A binder for this site on a peptidase C39-like domain-containing protein, from a marine sediment metagenome, has to deal with mixed chemistry. Acidic, basic and aromatic side chains lie among loops with exposed backbone. Covering a polar group strips away its water, a cost that a well-placed partner has to repay.

Target sequence: MTPQYQRIVDGDRGDCNQACVATITGLPLDDIPDGAGHKFGYYGALQDFLDEHGWVYIEIGPVLYWWLFYPLRNVPVIASVPSQAFEGRMHAVVACVDDSDRLVVLHDPNPGNGPYDLSLEGVPEGHSMLIRREGLPDGRRVP

Starting nanobody: QVQLQESGGGLVQAGGSLRLSCAASGNTLGDKGRGWYRQAPGKEREFVAAIYWSGNTKYADSVKGRFTISRDNAKNTVYLQMNSLKPEDTAVYYCASNKYNYWGQGTQVTVSS

Co-folded model of the target and the binder:
Amino acid sequence: MTPQYQRIVDGDRGDCNQACVATITGLPLDDIPDGAGHKFGYYGALQDFLDEHGWVYIEIGPVLYWWLFYPLRNVPVIASVPSQAFEGRMHAVVACVDDSDRLVVLHDPNPGNGPYDLSLEGVPEGHSMLIRREGLPDGRRVP
Amino acid sequence: QVQLQESGGGLVQAGGSLRLSCAASGNTLGDKGRGWYRQAPGKEREFVAAIYWSGNTKYADSVKGRFTISRDNAKNTVYLQMNSLKPEDTAVYYCASNKYNYWGQGTQVTVSS
Repeated sequence: MTPQYQRIVDGDRGDCNQACVATITGLPLDDIPDGAGHKFGYYGALQDFLDEHGWVYIEIGPVLYWWLFYPLRNVPVIASVPSQAFEGRMHAVVACVDDSDRLVVLHDPNPGNGPYDLSLEGVPEGHSMLIRREGLPDGRRVP
Repeated sequence: QVQLQESGGGLVQAGGSLRLSCAASGNTLGDKGRGWYRQAPGKEREFVAAIYWSGNTKYADSVKGRFTISRDNAKNTVYLQMNSLKPEDTAVYYCASNKYNYWGQGTQVTVSS
């Protein structure tokens, strides 16, 4: 995992999620799309980009995820926490379940912030997970 | 394509009510949380209300008790019910995804005294 820092600290167009993706995957932050011009915006652009680079990006809602991810100690995920800089907006941080079975921040793309509440109540938009496509069946979705 | 479209703005007298709608006209993959923001002339854009993927809500202090955010998942639409409107509520109201950089174009709300 190579720490990447957001280049844009802005409530409208910040790139903290892109920086978390770059940190986990090792892909260059400058190559990660911002979604401009894509039919499905950032999420669609990111999925197409990650497909080309052997990754799958999965969003997990705040209700069912924690028991699935917490047995996978030291596996990085992206936690969506309330932004401390821009009220109402979410901020992305890299987190994992540690060796003591606690969800902890591994990397914050906007240094000098926190601490964050990583409990279910503290992550109301859930988490994102990055999975290597290697070994998965071809074709990510059923028509 | 994914688009956020605000509607329901207009001119209303102080003490009146409006309901704003934020419809997503595409497949907003993995982002069900949306919020409302407003910007008056010469002022910074400010947070109004949010409803999260969890169903939890948050309100700015200036609107608490007067505004209610809600959603209809079947219509992929988030609502802002604005009651007891005041002239200081006059602004362009924007809908945005809570997590990602999806923004609507805005709808004007004008509250006359």

The structures and binding effects here are model predictions, and experiments might show something different. Numbering is sequential along each chain and follows no antibody scheme. All edits are to the binder, and each variant is compared with the parent, the best design so far.

## S54->T, S97->N, Y102->K

What happens when S54->T in CDR2 joins S97->N and Y102->K in CDR3?

Prediction: The variant comes out far behind. In the parent, S54 and S97 make backbone hydrogen bonds with target P124 and R89, respectively, while Y102 bonds to the backbone of target F40, Y42 and Y43. The variant cannot be placed reliably on the target, and no single edit can be blamed.

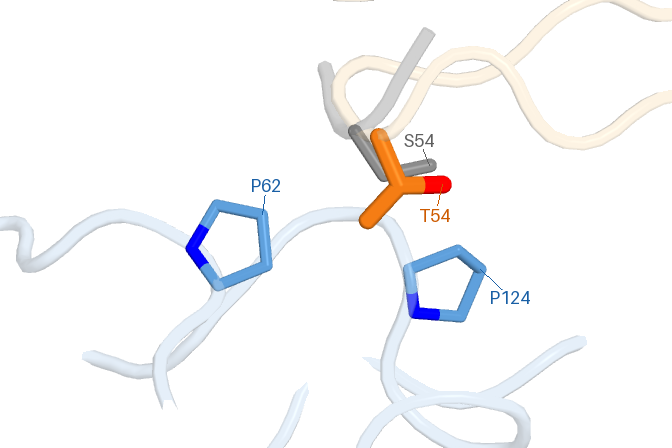
S54->T beside target P62 and P124, with the old side chain gray, the new one orange and target residues blue. In every panel, a dashed line is a polar contact in that particular model; the discussion ignores those that don't recur across predictions.

## L29->P, D31->I, N101->D

How do L29->P and D31->I in CDR1 fare alongside N101->D in CDR3?

Prediction: Together they are predicted to boost binding. D101 forms a salt bridge with target R89, where asparagine offered a hydrogen bond. P29 touches target F40 as well as Y43, while I31 has no stable contact. The charge pairing plausibly helps, though its share is not isolated. This variant becomes the parent, with all three edits carried forward.

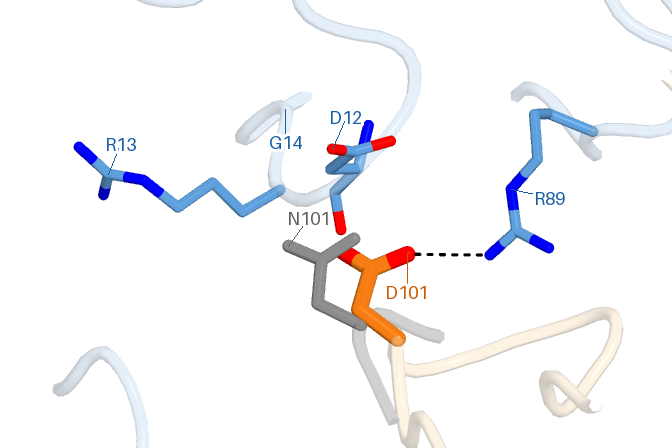
N101->D with target D12, R13, G14 and R89.

## Y100->S

What does Y100->S do, keeping a hydroxyl in CDR3 but removing the ring?

Prediction: It is predicted to diminish binding. Tyrosine lies against target Y42, Y43 and E59 and hydrogen-bonds to Y57 and E59. Serine retains the Y43 contact and gains a backbone bond to target R89, but seems too short to reach the other partners. Binder D101 also loses its salt bridge.

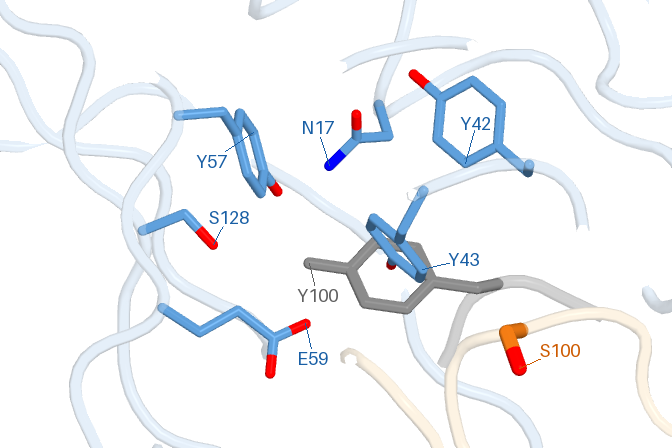
Y100->S with target Y42, Y43, Y57 and E59.

## G30->S, G33->R, Y102->E

What comes of combining G30->S and G33->R in CDR1 with Y102->E?

Prediction: This combination is predicted to diminish binding sharply. In the parent, G30 grazes target Y43 and E59, G33 makes a backbone hydrogen bond to target E125, and Y102 rests on target F40 and G41. With no dependable pose for the variant, contacts cannot explain the drop.

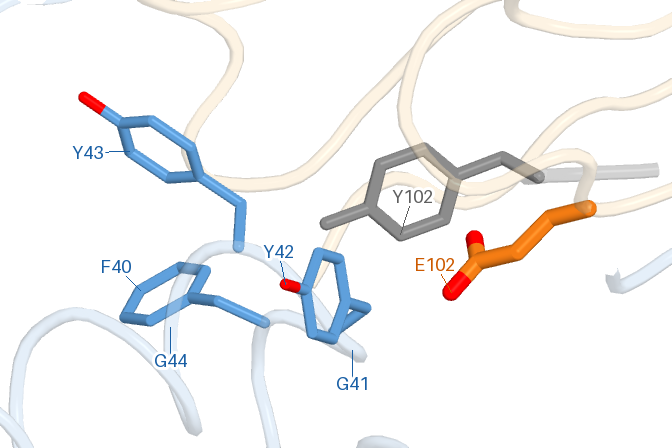
Y102->E near target F40 through G44, with the variant laid onto the parent's pose.

## Y52->G

How does the interface respond when Y52->G removes a CDR2 side chain?

Prediction: The variant falls far behind its parent. Tyrosine sits against target M90, P124 and E125, whereas glycine only brushes the last two. Binder W53 also loses contact with target E59. Methionine and proline offer nonpolar surfaces that suit a ring, so uncovering them is a likely cost.

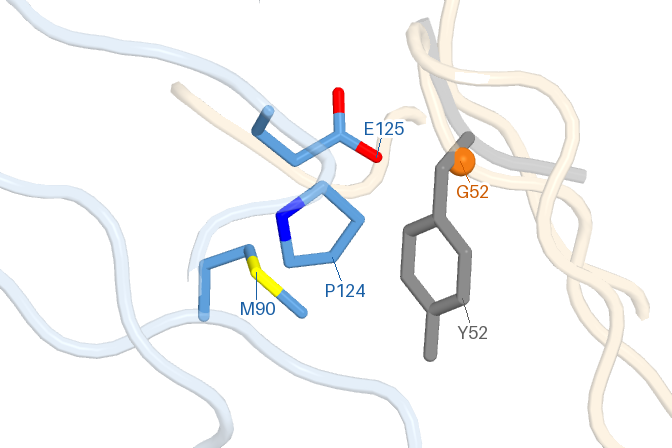
Y52->G beside target M90, P124 and E125.

## G33->P

What follows when G33->P constrains the CDR1 backbone?

Prediction: Binding is predicted to diminish greatly. The backbone bond to target E125 disappears and the binder shifts. Binder R34 gains a salt bridge to E125, but V2 and Y37 lose their bonds to the backbone of target K39 and G88. Proline has no amide hydrogen and restricts backbone angles, either of which could matter.

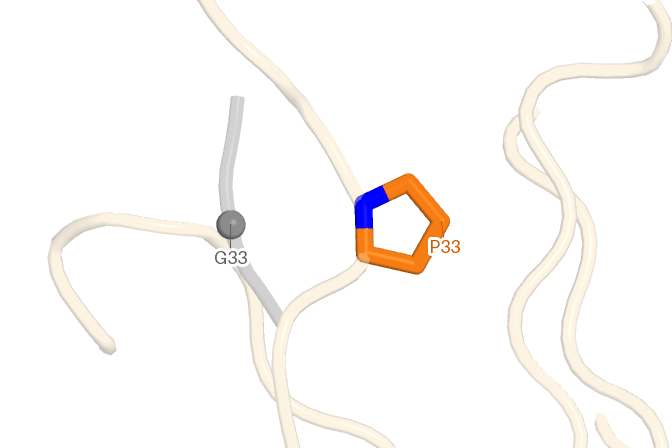
G33->P, with the old binder laid onto the new pose and no target residue near enough to draw.

## G33->S

And what of a small polar side chain there, with G33->S?

Prediction: Serine also comes out far behind. It still hydrogen-bonds to target E125, yet binder V2 loses its hold on target K39 and F40, and P29 leaves target Y43. Taken with proline, this suggests that the loop depends on glycine's small size or backbone freedom.

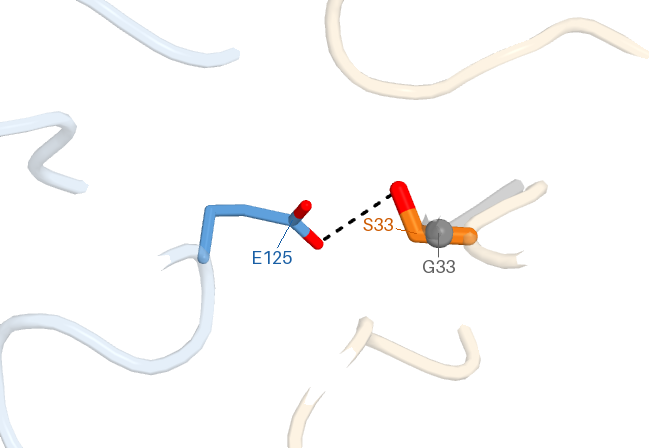
G33->S next to target E125.

## Y52->N

What is the effect of trading a ring for an amide with Y52->N?

Prediction: The edit is predicted to diminish binding steeply. Asparagine touches target P124 but gives up M90 and E125, and binder S54 loses its backbone bond to P124. Gains elsewhere, including a salt bridge from binder K58 to target E87, apparently cannot make up for the ring.

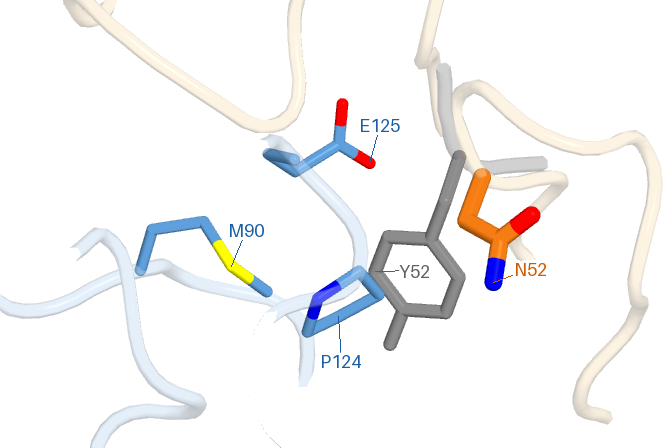
Y52->N with target M90, P124 and E125.

## P29->D, Y52->F, Y102->G

Where do P29->D, Y52->F and Y102->G, one in each CDR, leave the design?

Prediction: It lands far behind, with no reliable bound structure. The edits put a charge where P29 met target F40 and Y43, remove the Y52 hydroxyl, and delete the Y102 side chain that lay along the target backbone. Any of these could contribute, so phenylalanine at 52 cannot be judged alone.

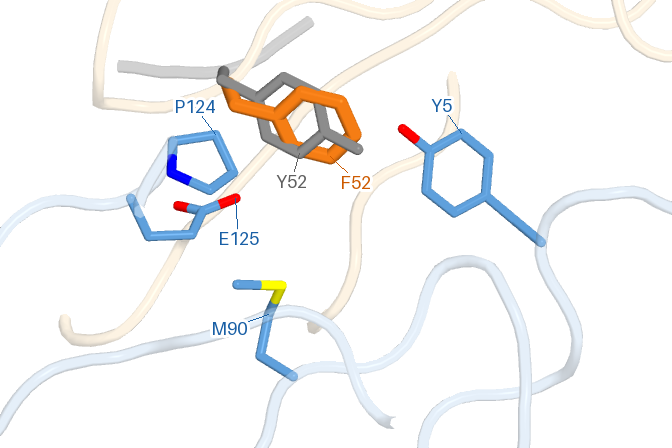
Y52->F among target Y5, M90, P124 and E125.

## S54->Y, Y100->D, Y102->F

How does a variant with S54->Y, Y100->D and Y102->F compare?

Prediction: It comes out behind the parent. Y54 touches target P62 and V63 but lacks the backbone bond to P124. D100 bonds to the backbone of target Y42 and Y43, giving up Y57 and E59. F102 still rests on target F40 and G41 but, without a hydroxyl, loses tyrosine's hydrogen bonds. The combined losses seem to outweigh the gains.

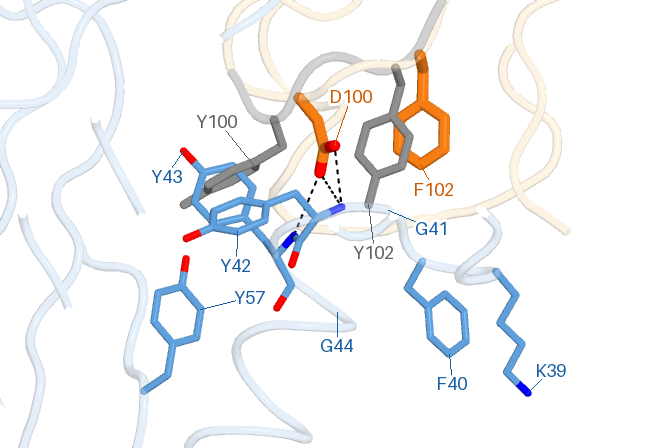
Y100->D and Y102->F with target K39 through G44 and Y57.

## G30->F

What changes when G30->F adds a ring to CDR1?

Prediction: This edit is predicted to boost binding. Glycine only skimmed target Y43 and E59, while phenylalanine settles against F40 and Y43. Binder P29 gives up its own contact with Y43, and Y102 no longer rests against F40, but covering that aromatic patch with a nonpolar ring probably more than compensates. F30 is carried forward in the new parent.

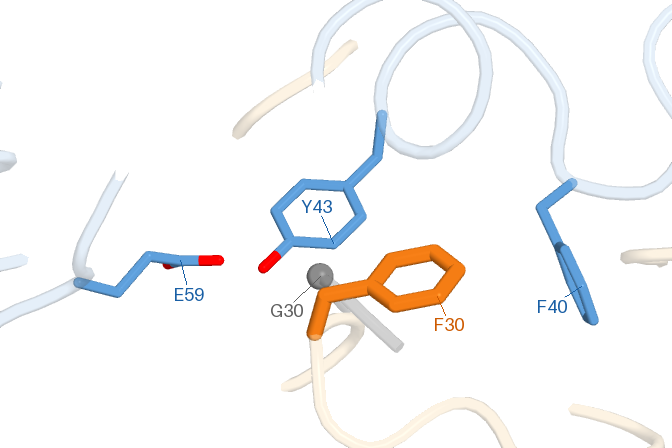
G30->F beside target F40, Y43 and E59.

## Y102->W

How does a larger aromatic fare in CDR3 with Y102->W?

Prediction: Tryptophan comes out behind. In this parent, Y102 hydrogen-bonds to the backbone of target F40, Y42 and Y43. W102 touches F40 and keeps only the bond to that residue, while binder F30 loses contact with it. Tyrosine's hydroxyl appears better placed for this stretch of backbone.

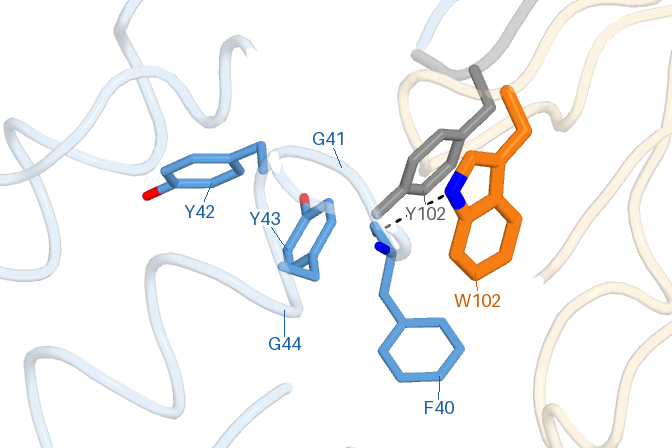
Y102->W along target F40 through G44.

## Y52->W

What does the same swap do in CDR2, as Y52->W?

Prediction: It is predicted to diminish binding. Tryptophan keeps contact with target P124 and E125 but misses M90. The setback is milder than those from glycine and asparagine on the earlier parent, suggesting that a ring helps here and that its shape matters too.

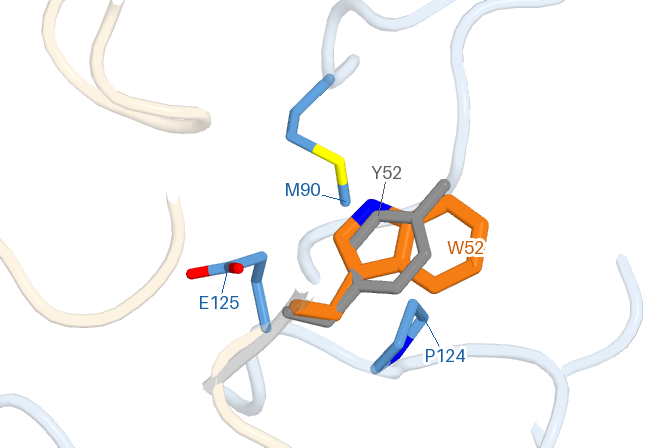
Y52->W near target M90, P124 and E125.

## Y100->R

What if Y100->R brings a positive charge near target E59?

Prediction: Arginine comes out far behind. It makes no salt bridge with E59, bonding instead to target Q18 and the backbone of G14 and D34. Of tyrosine's contacts with target Y42, Y43, Y57 and E59, only Y42 remains. Binder D101 also loses its salt bridge to target R89, probably adding to the cost.

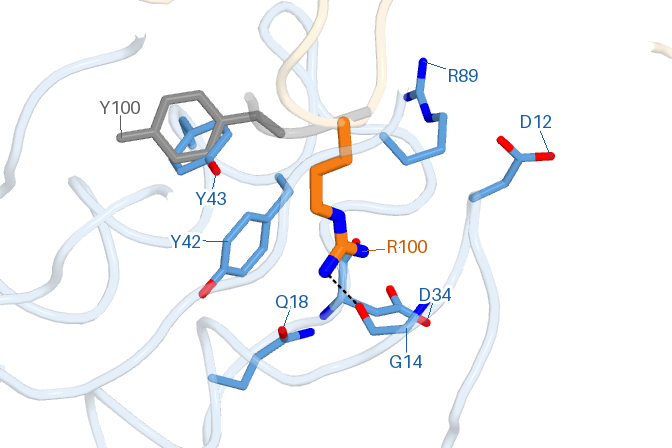
Y100->R with target G14, Q18, D34, Y42 and R89.

## Y100->E

How about a negative charge, through Y100->E?

Prediction: Glutamate is predicted to diminish binding severely. It touches target Y43 and makes a backbone bond to R89, but loses the other aromatic contacts and sits close to the like charge of target E59. Repulsion probably compounds the loss of the ring.

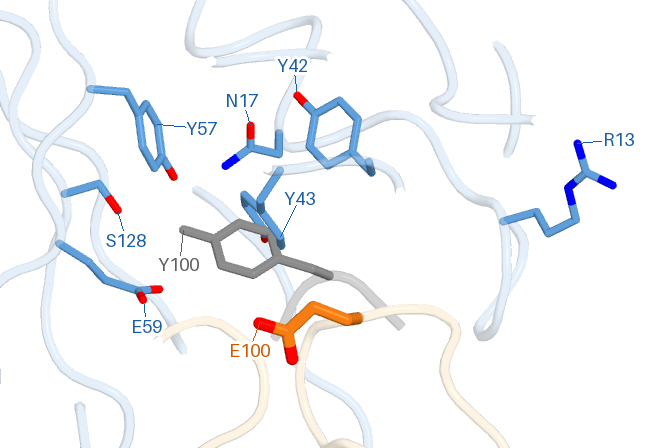
Y100->E among target Y42, Y43, Y57 and E59.

## F30->H, Y52->R, Y100->F

What results from making F30->H, Y52->R and Y100->F together?

Prediction: The variant ends up far behind. H30 has no lasting target contact. R52 reaches the backbone of target G88 but loses M90. F100 keeps tyrosine's packing without its hydrogen bond to target Y57. Each edit gives something up, and their shares cannot be separated.

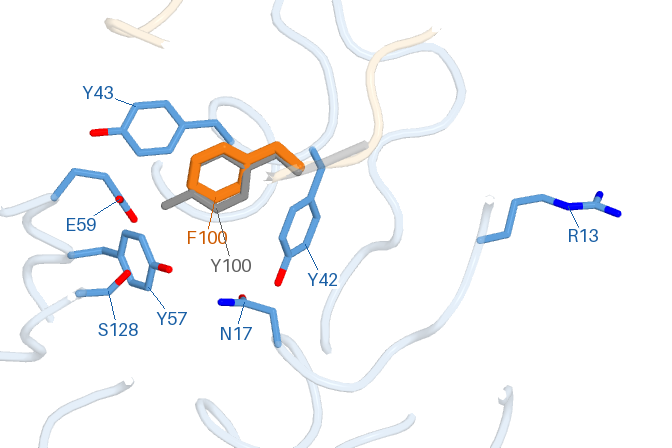
Y100->F with target Y42, Y43, Y57 and E59.

## What this target wants

The best design overall carries L29->P, G30->F, D31->I and N101->D, and comes out ahead of the start in the prediction, with a confidently modelled interface.

Final sequence: QVQLQESGGGLVQAGGSLRLSCAASGNTPFIKGRGWYRQAPGKEREFVAAIYWSGNTKYADSVKGRFTISRDNAKNTVYLQMNSLKPEDTAVYYCASNKYDYWGQGTQVTVSS

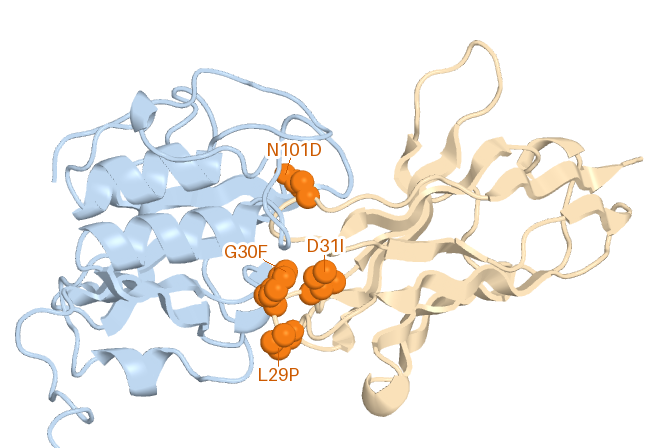
The whole final complex, with the target pale blue, the binder pale orange and side chains that differ from the start as orange spheres.

The predictions favor aromatic side chains matched to particular patches. Binder F30 covers target F40 and Y43, and Y52 covers target M90, P124 and E125. Binder Y100 nestles among target Y42, Y43, Y57 and E59, while Y102 offers its hydroxyl to the target backbone at F40, Y42 and Y43.

Around these rings, the favored design pairs opposite charges: binder D101 with target R89, K99 with target E59, and framework R45 with target D12. Binder W53 lies along target E59 through P62, and framework Y37, F47 and W103 extend the interface. None of these positions is tested alone, so their value is inferred from the modelled contacts.

The predictions argue against replacing binder G33, even with serine, against small or charged residues at 100, against shrinking 52, and against tryptophan at 52 or 102. They favor keeping the tyrosines already in place and adding a nonpolar ring at 30, where the starting binder scarcely reaches the target.